Designing a minibinder against ribosomal protein uL23

The target is uL23, a protein of the large ribosomal subunit, from a Deltaproteobacteria bacterium. Its binding site combines helix, strand and loop, with nonpolar side chains lying among acidic ones.

Target sequence: MSEKFTDIIEAPVITEKGTVMRQEGNWYLFRVSKHANKIELRRAIENLFGVHVLEVRTMRVKGKKKHYGNHEYRTSGWKKAMVKLREGETIEVFEGV

The starting design is a helical minibinder of 63 residues: PSREEVLRLLREAAEELARKYKAEGYSYEEIKFRIYKDVFADYPSYVKQYRRPFLEIIEEVLQ

Predicted starting complex, target first:
């Protein structure tokens, strides 16, 4: 179902390092559902964008430290996915203008 | 349906969504991503068939 794929892949991550990773290694960065595993991420990207994924790497991005009175806590983090595509394939949403 | 008929459908959907998301104040990149996902959800086969022309349409709509 296309709705599952759209819920799993939440937004692109566009940074200077991310741009270099795309240009040099064909790695694409996304914010993804914290509950998605690597198999679901591969399938979502392949179906959503019509590409072949060679590798998926994930990492937790830590939330911000916050204070409420004298209590310190950390906001919820998010999950970043790094997705390597087959040579010659791209995800054009990142290409800009 | 013909290529032209499908692309017209996809353009109309993108135009409606662009007006909606622009009014909501999202950034250009977020609007582009959201339009793609919303239209894919409604017309997965058409988007799969015409993916690159559709992305070009989205960029044109957002100019």
């Amino acid at each position: 179902m296309s709705e599952k794929f759209t819920d799993i892949i939440e937004a692109p991550v566009i940074t200077e390092k991310g741009t270099v990773m795309r240009q040099e290694g064909n790695w694409y960065l996304f914010r993804v559902s914290k509950h998605a595993n690597k198999i679901e991420l591969r399938r979502a990207i392949e179906n959503l964008f019509g590409v072949h994924v060679l590798e998926v790497r994930t990492m937790r991005v830590k939330g911000k430290k916050k204070h409420y009175g004298n209590h310190e806590y950390r906001t919820s983090g998010w999950k970043k996915a790094m997705v390597k595509l087959r040579e010659g394939e791209t995800i054009e949403v990142f290409e800009g203008v | 349906p013909s290529r032209e008929e499908v692309l017209r459908l996809l353009r109309e959907a993108a135009e409606e969504l662009a007006r909606k998301y622009k009014a909501e104040g999202y950034s250009y990149e977020e609007i582009k991503f959201r339009i793609y996902k919303d239209v894919f959800a409604d017309y997965p086969s058409y988007v799969k068939q015409y993916r690159r022309p559709f992305l070009e349409i989205i960029e044109e709509v957002l100019q």

The binder faces the target with helices 2 and 4. Each trial makes substitutions in the template, meaning the best binder so far. All structures and binding outcomes here come from computational prediction, not from measurement.

Q: In trial 1, what does E29L do in helix 2?

A: It is predicted to stabilize the complex. Glutamate packs only against the target's I14, whereas leucine also reaches P12, V93 and V97. These neighbors are all nonpolar, so a greasy side chain probably suits them better than a partly buried charge. L29 enters the template.

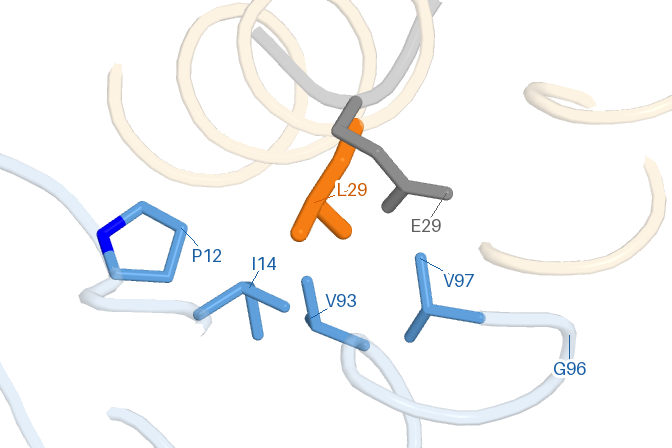
E29L is shown with the old side chain in gray, the new one in orange, and target residues including P12, I14, V93 and V97 in blue. In every panel, a dashed line is a polar contact in that particular model; the text follows the consensus of the predictions, so the two can differ.

Q: Trial 2 combines F33N, Y36K and K37H. What happens?

A: Affinity is expected to fall sharply, and no reliable binding pose emerges. In the template, F33 lies against the target's E10, A11, P12, F30 and V93, while Y36 covers its L48, F49 and V93. Y36 also hydrogen bonds to the target backbone at L48, as K37 does at T6, I9 and E10. Replacing nonpolar rings with polar groups may be costly, but the three effects cannot be separated.

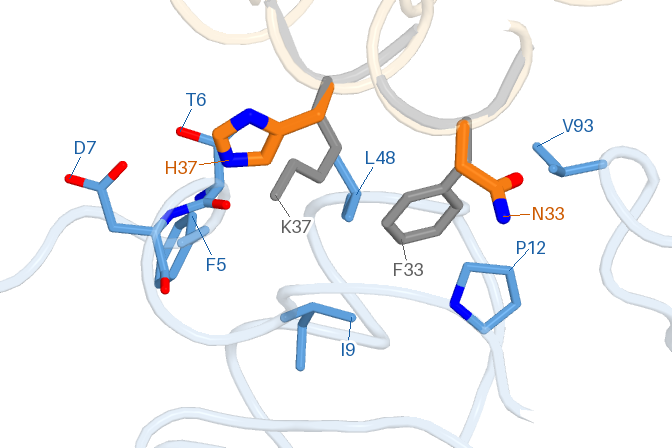
F33N and K37H are laid onto the template's pose near target T6, I9, P12 and V93.

Q: How do E15R, L29Q and F40A fare in trial 3?

A: They are predicted to destabilize the complex greatly. Q29 touches the target's I14 and V97 but loses P12 and V93. F40 rests on the target's N47 and L48, whereas alanine only grazes L48. Binder position 15 has no steady contact either way, so the thinner packing at 29 and 40 is the likelier cause.

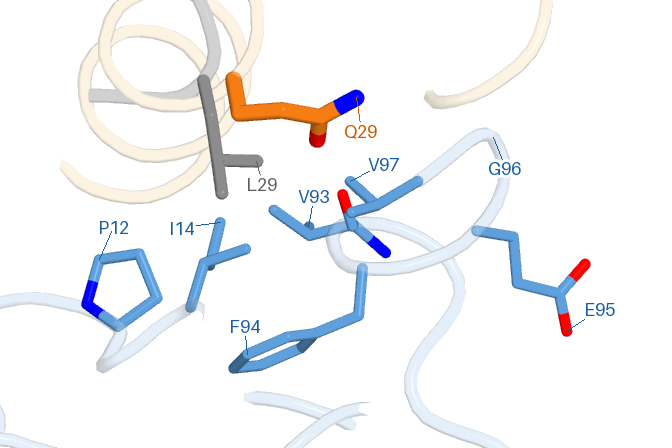
L29Q appears with target P12, I14, V93 and V97.

Q: What comes of A41N and L55H in trial 4?

A: The pair is expected to enhance affinity. A41 hardly reaches the target's T6, while asparagine packs against it and forms a hydrogen bond. In helix 4, H55 keeps leucine's contact with the target's E92 and adds V93. The binder's R52 also settles against E92, though Y36 loses V93. Either substitution could supply the gain, and both join the template.

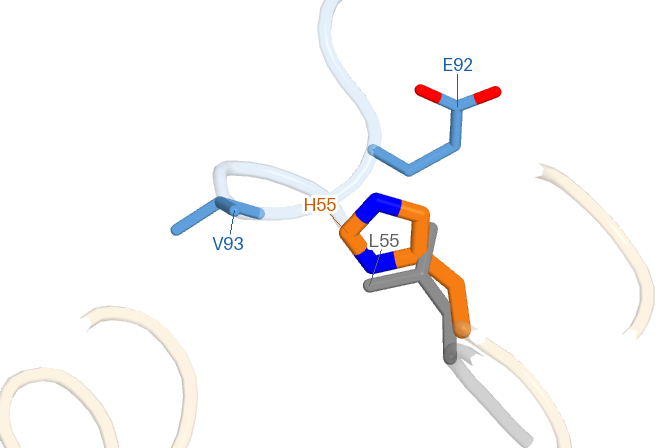
L55H is drawn beside target E92 and V93.

Q: Trial 5 makes L29S, E30I and H55L. What follows?

A: A large reduction in affinity is expected, with no dependable pose. Serine is small and polar, probably a poor replacement for L29 against the target's P12, I14 and V93. Binder position 55 reverts to leucine, which earlier reached the target's E92 but not V93. The binder's E30 has no steady contact to lose, and isoleucine's effect there is unknown.

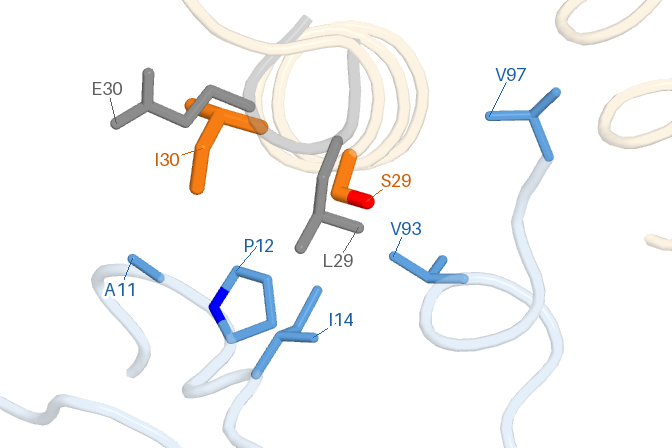
L29S and E30I are shown near target A11, P12, I14 and V93.

Q: What is the effect of Y36F, F40I and R52M in trial 6?

A: Together they are predicted to destabilize the complex strongly. F36 still covers the target's L48 and F49, but without a hydroxyl it loses the hydrogen bond to the L48 backbone. I40 keeps the target's L48 and loses N47. M52 touches the target's E92 but cannot form arginine's salt bridges with E92 and E95. Any of these losses may contribute.

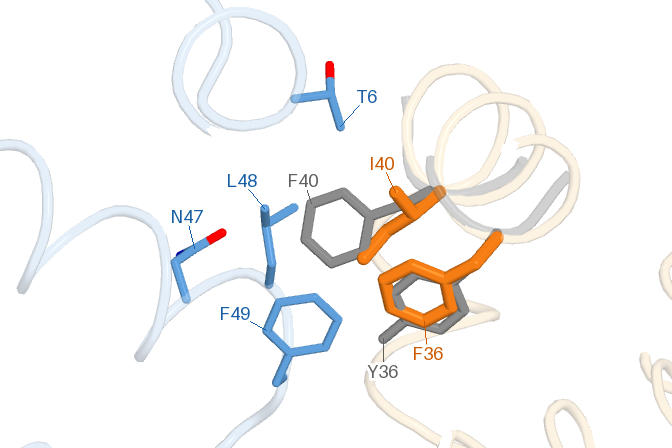
Y36F and F40I appear with target N47, L48 and F49.

Q: In trial 7, what does R52K do by itself?

A: It is expected to leave affinity about the same, and the template keeps R52. Lysine retains the positive charge but makes no steady contact, giving up the salt bridges with the target's E92 and E95. Those bridges therefore seem dispensable, which suggests looking to positions 36 and 40 for the previous result.

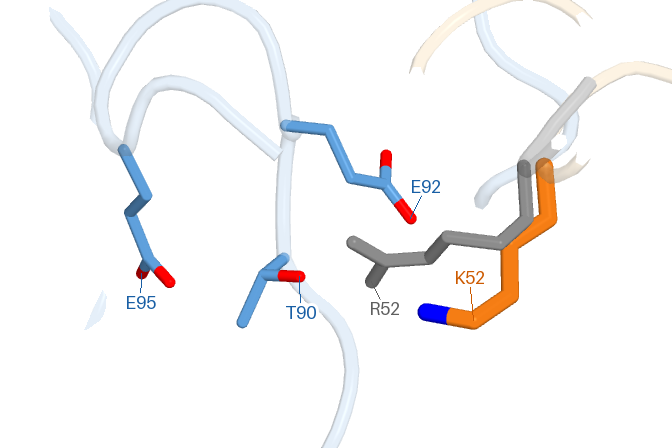
R52K is drawn near target T90, E92 and E95.

Q: Trial 8 pairs F33S with F40V. How does the binder respond?

A: The prediction is a severely destabilized complex with no trustworthy pose. F33 spans the target's I9 through P12, F30 and V93, and F40 covers its N47 and L48. Both replacements are much smaller, so they probably leave nonpolar surface uncovered at two places along helix 2.

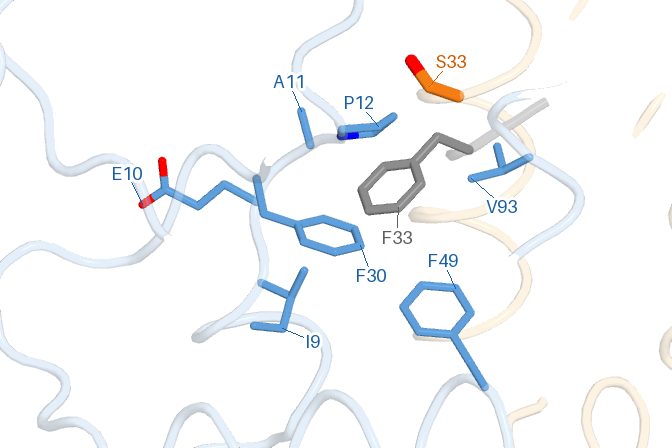
F33S is shown with target I9 through P12, F30, F49 and V93.

Q: What do K22R, S45N and F54L bring in trial 9?

A: They are predicted to stabilize the complex, and all three are carried forward. These positions, in helices 1, 3 and 4, have no steady target contact before or after. The binder's K32 even loses a hydrogen bond to the target's E95 backbone. The contacts do not explain this gain.

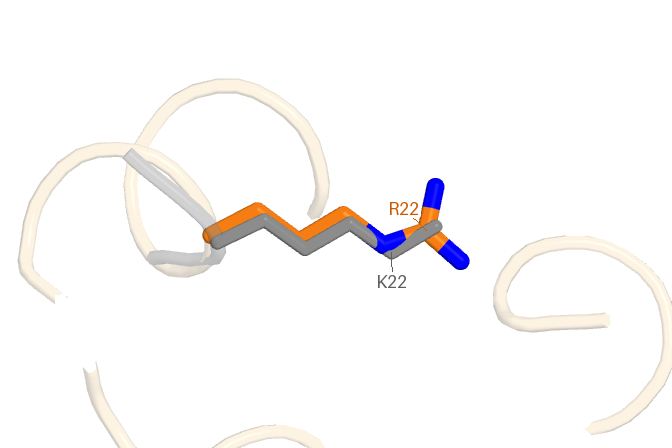
K22R is shown with no target residue close enough to draw.

Q: Trial 10 brings in L29I, F33W and N41H. What results?

A: This set is expected to reduce affinity. I29 holds the target's I14 and gains V97, but loses P12 and V93. W33 hydrogen bonds to the target's E10 backbone but loses its F30, and H41 moves from the target's T6 to K4. The binder's K32 regains its bond to E95, yet K37 loses its bonds to the target backbone at T6, I9 and E10. The larger rings may be displacing that lysine.

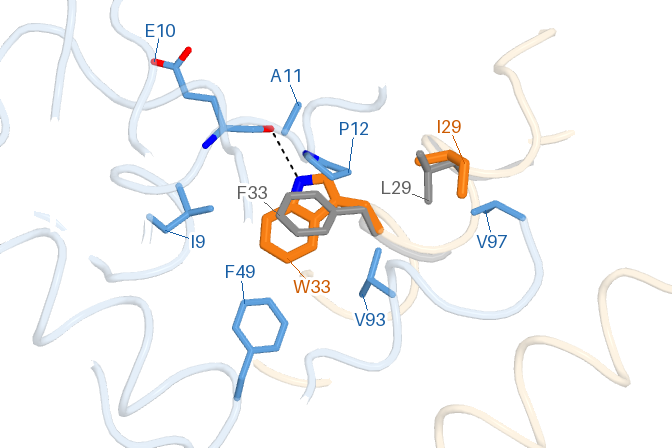
F33W and L29I appear among target I9 through P12, V93 and V97.

Q: How do K32G and Y36W perform in trial 11?

A: A large destabilization of the complex is predicted. K32 packs against the target's V93 and hydrogen bonds to its backbone; glycine does neither and may also weaken the helix. W36 keeps the bond to the target's L48 backbone and the contact with F49, but stops packing on L48. Elsewhere, the binder's R51 gains target G50, while F33 loses target I9 and R52 loses its bridge to E95.

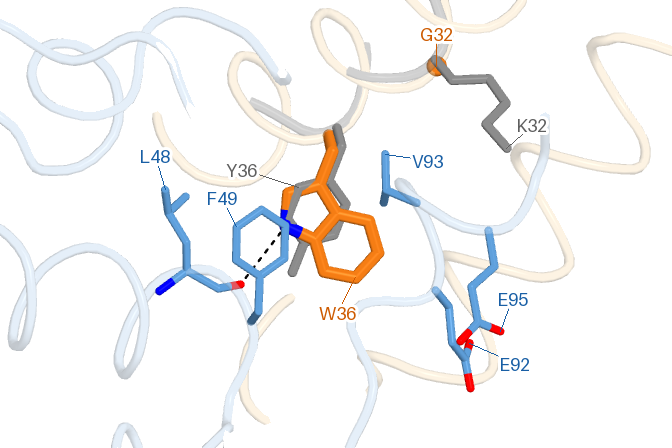
Y36W and K32G are drawn with target L48, F49 and V93.

Q: What happens with F33R and F40E in trial 12?

A: They are expected to reduce affinity drastically, and no convincing pose is found. Charged groups replace the ring that lies on the target's A11, P12, F49 and V93 and the ring that covers its T6, N47 and L48. Burying charges on such largely nonpolar surface is probably too costly.

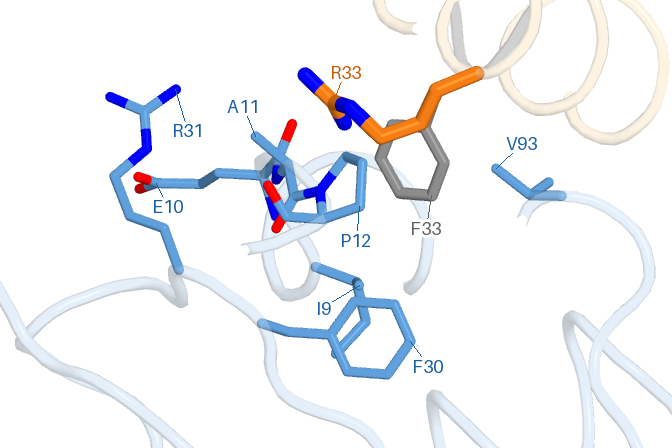
F33R is laid onto the template's pose near target E10, A11, P12 and V93.

Q: Trial 13 combines K32F, N41Q and K48G. What is the outcome?

A: The complex is predicted to be heavily destabilized, leaving the pose uncertain. Phenylalanine cannot replace K32's hydrogen bond to the target's V93 backbone, and glutamine may be too long to copy N41's bond to T6. The binder's K48 only brushes the target's N47, though glycine could loosen helix 3.

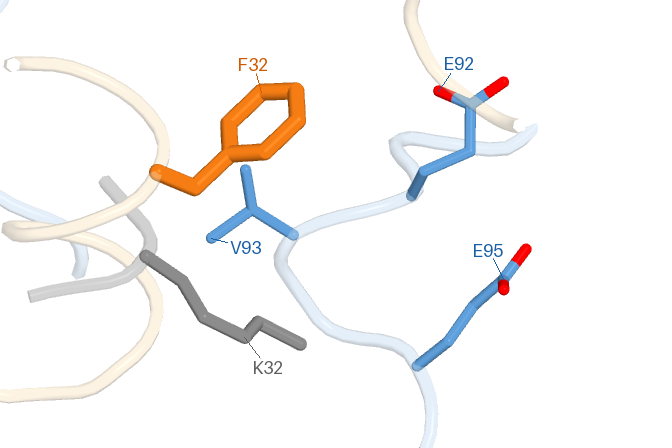
K32F is laid onto the template's pose beside target E92, V93 and E95.

Q: What do E30L, F33L and H55F do in trial 14?

A: They are expected to enhance affinity, and all enter the template. L30 reaches the target's A11, where glutamate has no steady contact. L33 gives up the target's I9, E10 and F30 but keeps A11, P12, F49 and V93. F55 packs on the target's F49 and V93 as well as E92. The binder's K32 gains a bond to the E95 backbone, K37 loses its bond to E10, and F40 trades target N47 for F5. Broader nonpolar coverage is a plausible reason, though no substitution is isolated.

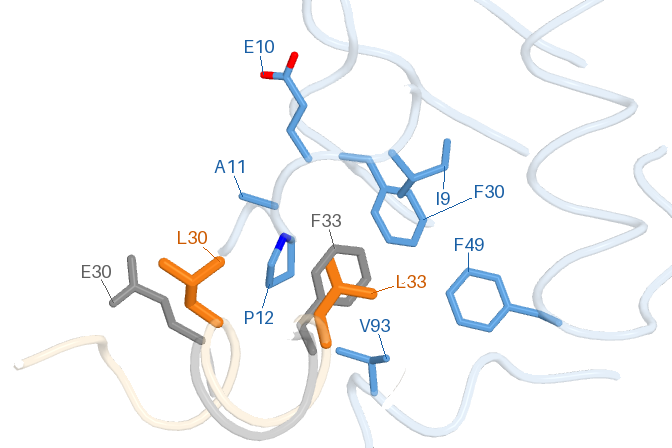
F33L and E30L are shown with target A11, P12, F49 and V93.

Q: Trial 15 makes L30M, K32R and E59Q. How does it go?

A: Much lower affinity is expected, with no reliable pose. The template's L30 touches the target's A11, and K32 bonds to its backbone at E92, V93 and E95. Arginine's broad tip may not fit where lysine's compact one does. E59Q removes a negative charge near the target's E95, but any benefit is hidden.

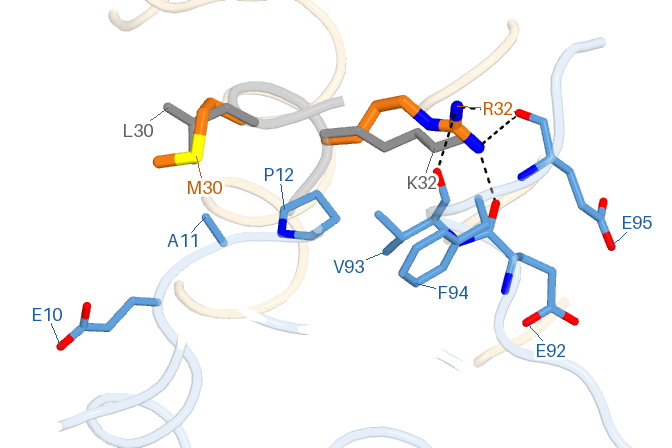
K32R and L30M appear near target A11, E92, V93 and E95.

Q: What follows from K32T and K37Q in trial 16?

A: These are predicted to destabilize the complex badly, and the binder has no settled placement. Both lysines donate hydrogen bonds to the target backbone, K32 around V93 and K37 at T6 and I9. K37 also packs on the target's T6 and L48. Shorter, neutral side chains probably cannot reproduce that reach and charge.

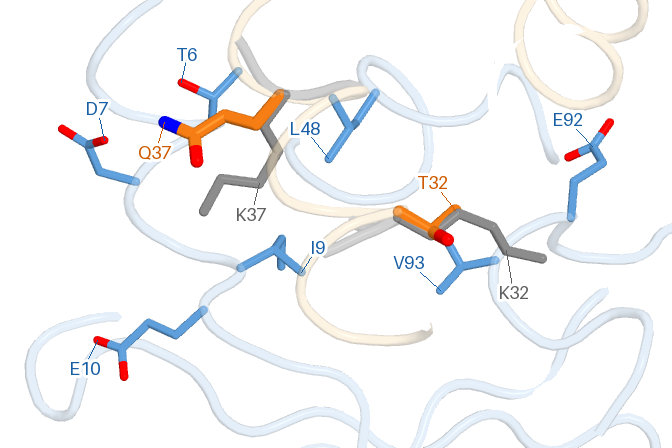
K37Q and K32T are laid onto the template's pose near target T6, I9, E92 and V93.

Q: How do K32N, K48S and E59Y fare in trial 17?

A: A steep drop in affinity is expected, without a dependable pose. The binder's K48 has no steady contact, and replacing E59 again removes a like charge near the target's E95. Suspicion falls on N32, which is probably too short to make lysine's backbone bonds.

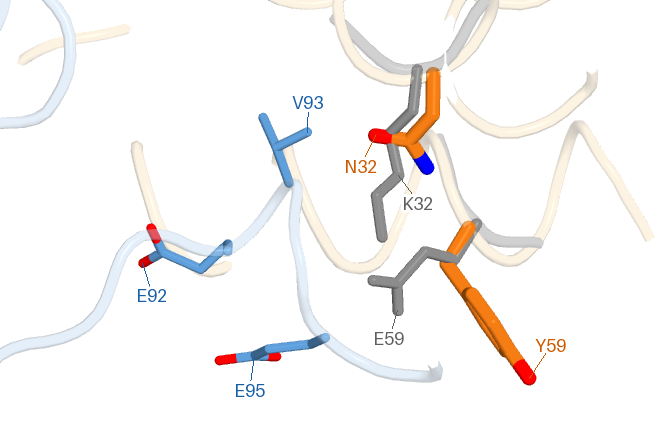
K32N and E59Y are laid onto the template's pose beside target E92, V93 and E95.

Q: Trial 18 combines Y36H, F40T and F55M. What is the result?

A: The combination is predicted to destabilize the complex greatly, and no credible pose remains. It replaces the rings covering the target's L48 and F49 (Y36), F5 and L48 (F40), and F49, E92 and V93 (F55). Smaller or more flexible side chains probably cover this surface less well.

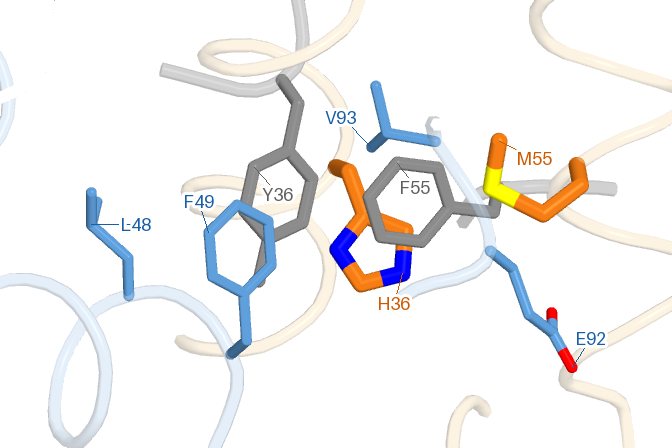
F55M and Y36H are drawn with target L48, F49, E92 and V93.

The best design is the template from trial 14, which carries K22R, E29L, E30L, F33L, A41N, S45N, F54L and L55F. It has a confidently modelled interface and is expected to have much higher affinity than the starting design.

Final sequence: PSREEVLRLLREAAEELARKYRAEGYSYLLIKLRIYKDVFNDYPNYVKQYRRPLFEIIEEVLQ

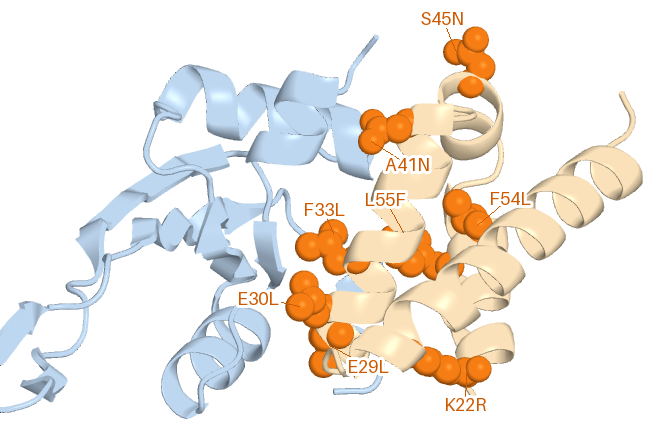
The whole final complex shows the target in pale blue, the binder in pale orange, and side chains that differ from the start as orange spheres.

For this target, the predictions favor nonpolar packing along helix 2, supported by helix 4. Leucines at binder positions 29, 30 and 33 cover the target's A11, P12, I14, V93 and V97, with only L29 tested alone. The binder's Y36, F40 and F55 supply rings over the target's F5, L48 and F49, and tyrosine adds a backbone hydrogen bond.

The favored polar contacts come from binder lysines 32 and 37, which reach the target backbone, and N41, which meets the target's T6. The binder's R51 bonds to the target backbone at L48 and F49 but is untested, while position 52 accepts lysine or arginine.

The predictions argue against small polar or charged residues at binder positions 29, 33 and 40, and against replacing K32, Y36, K37 or F40, even with similar side chains. These warnings rest largely on combined substitutions, so each position's share remains uncertain.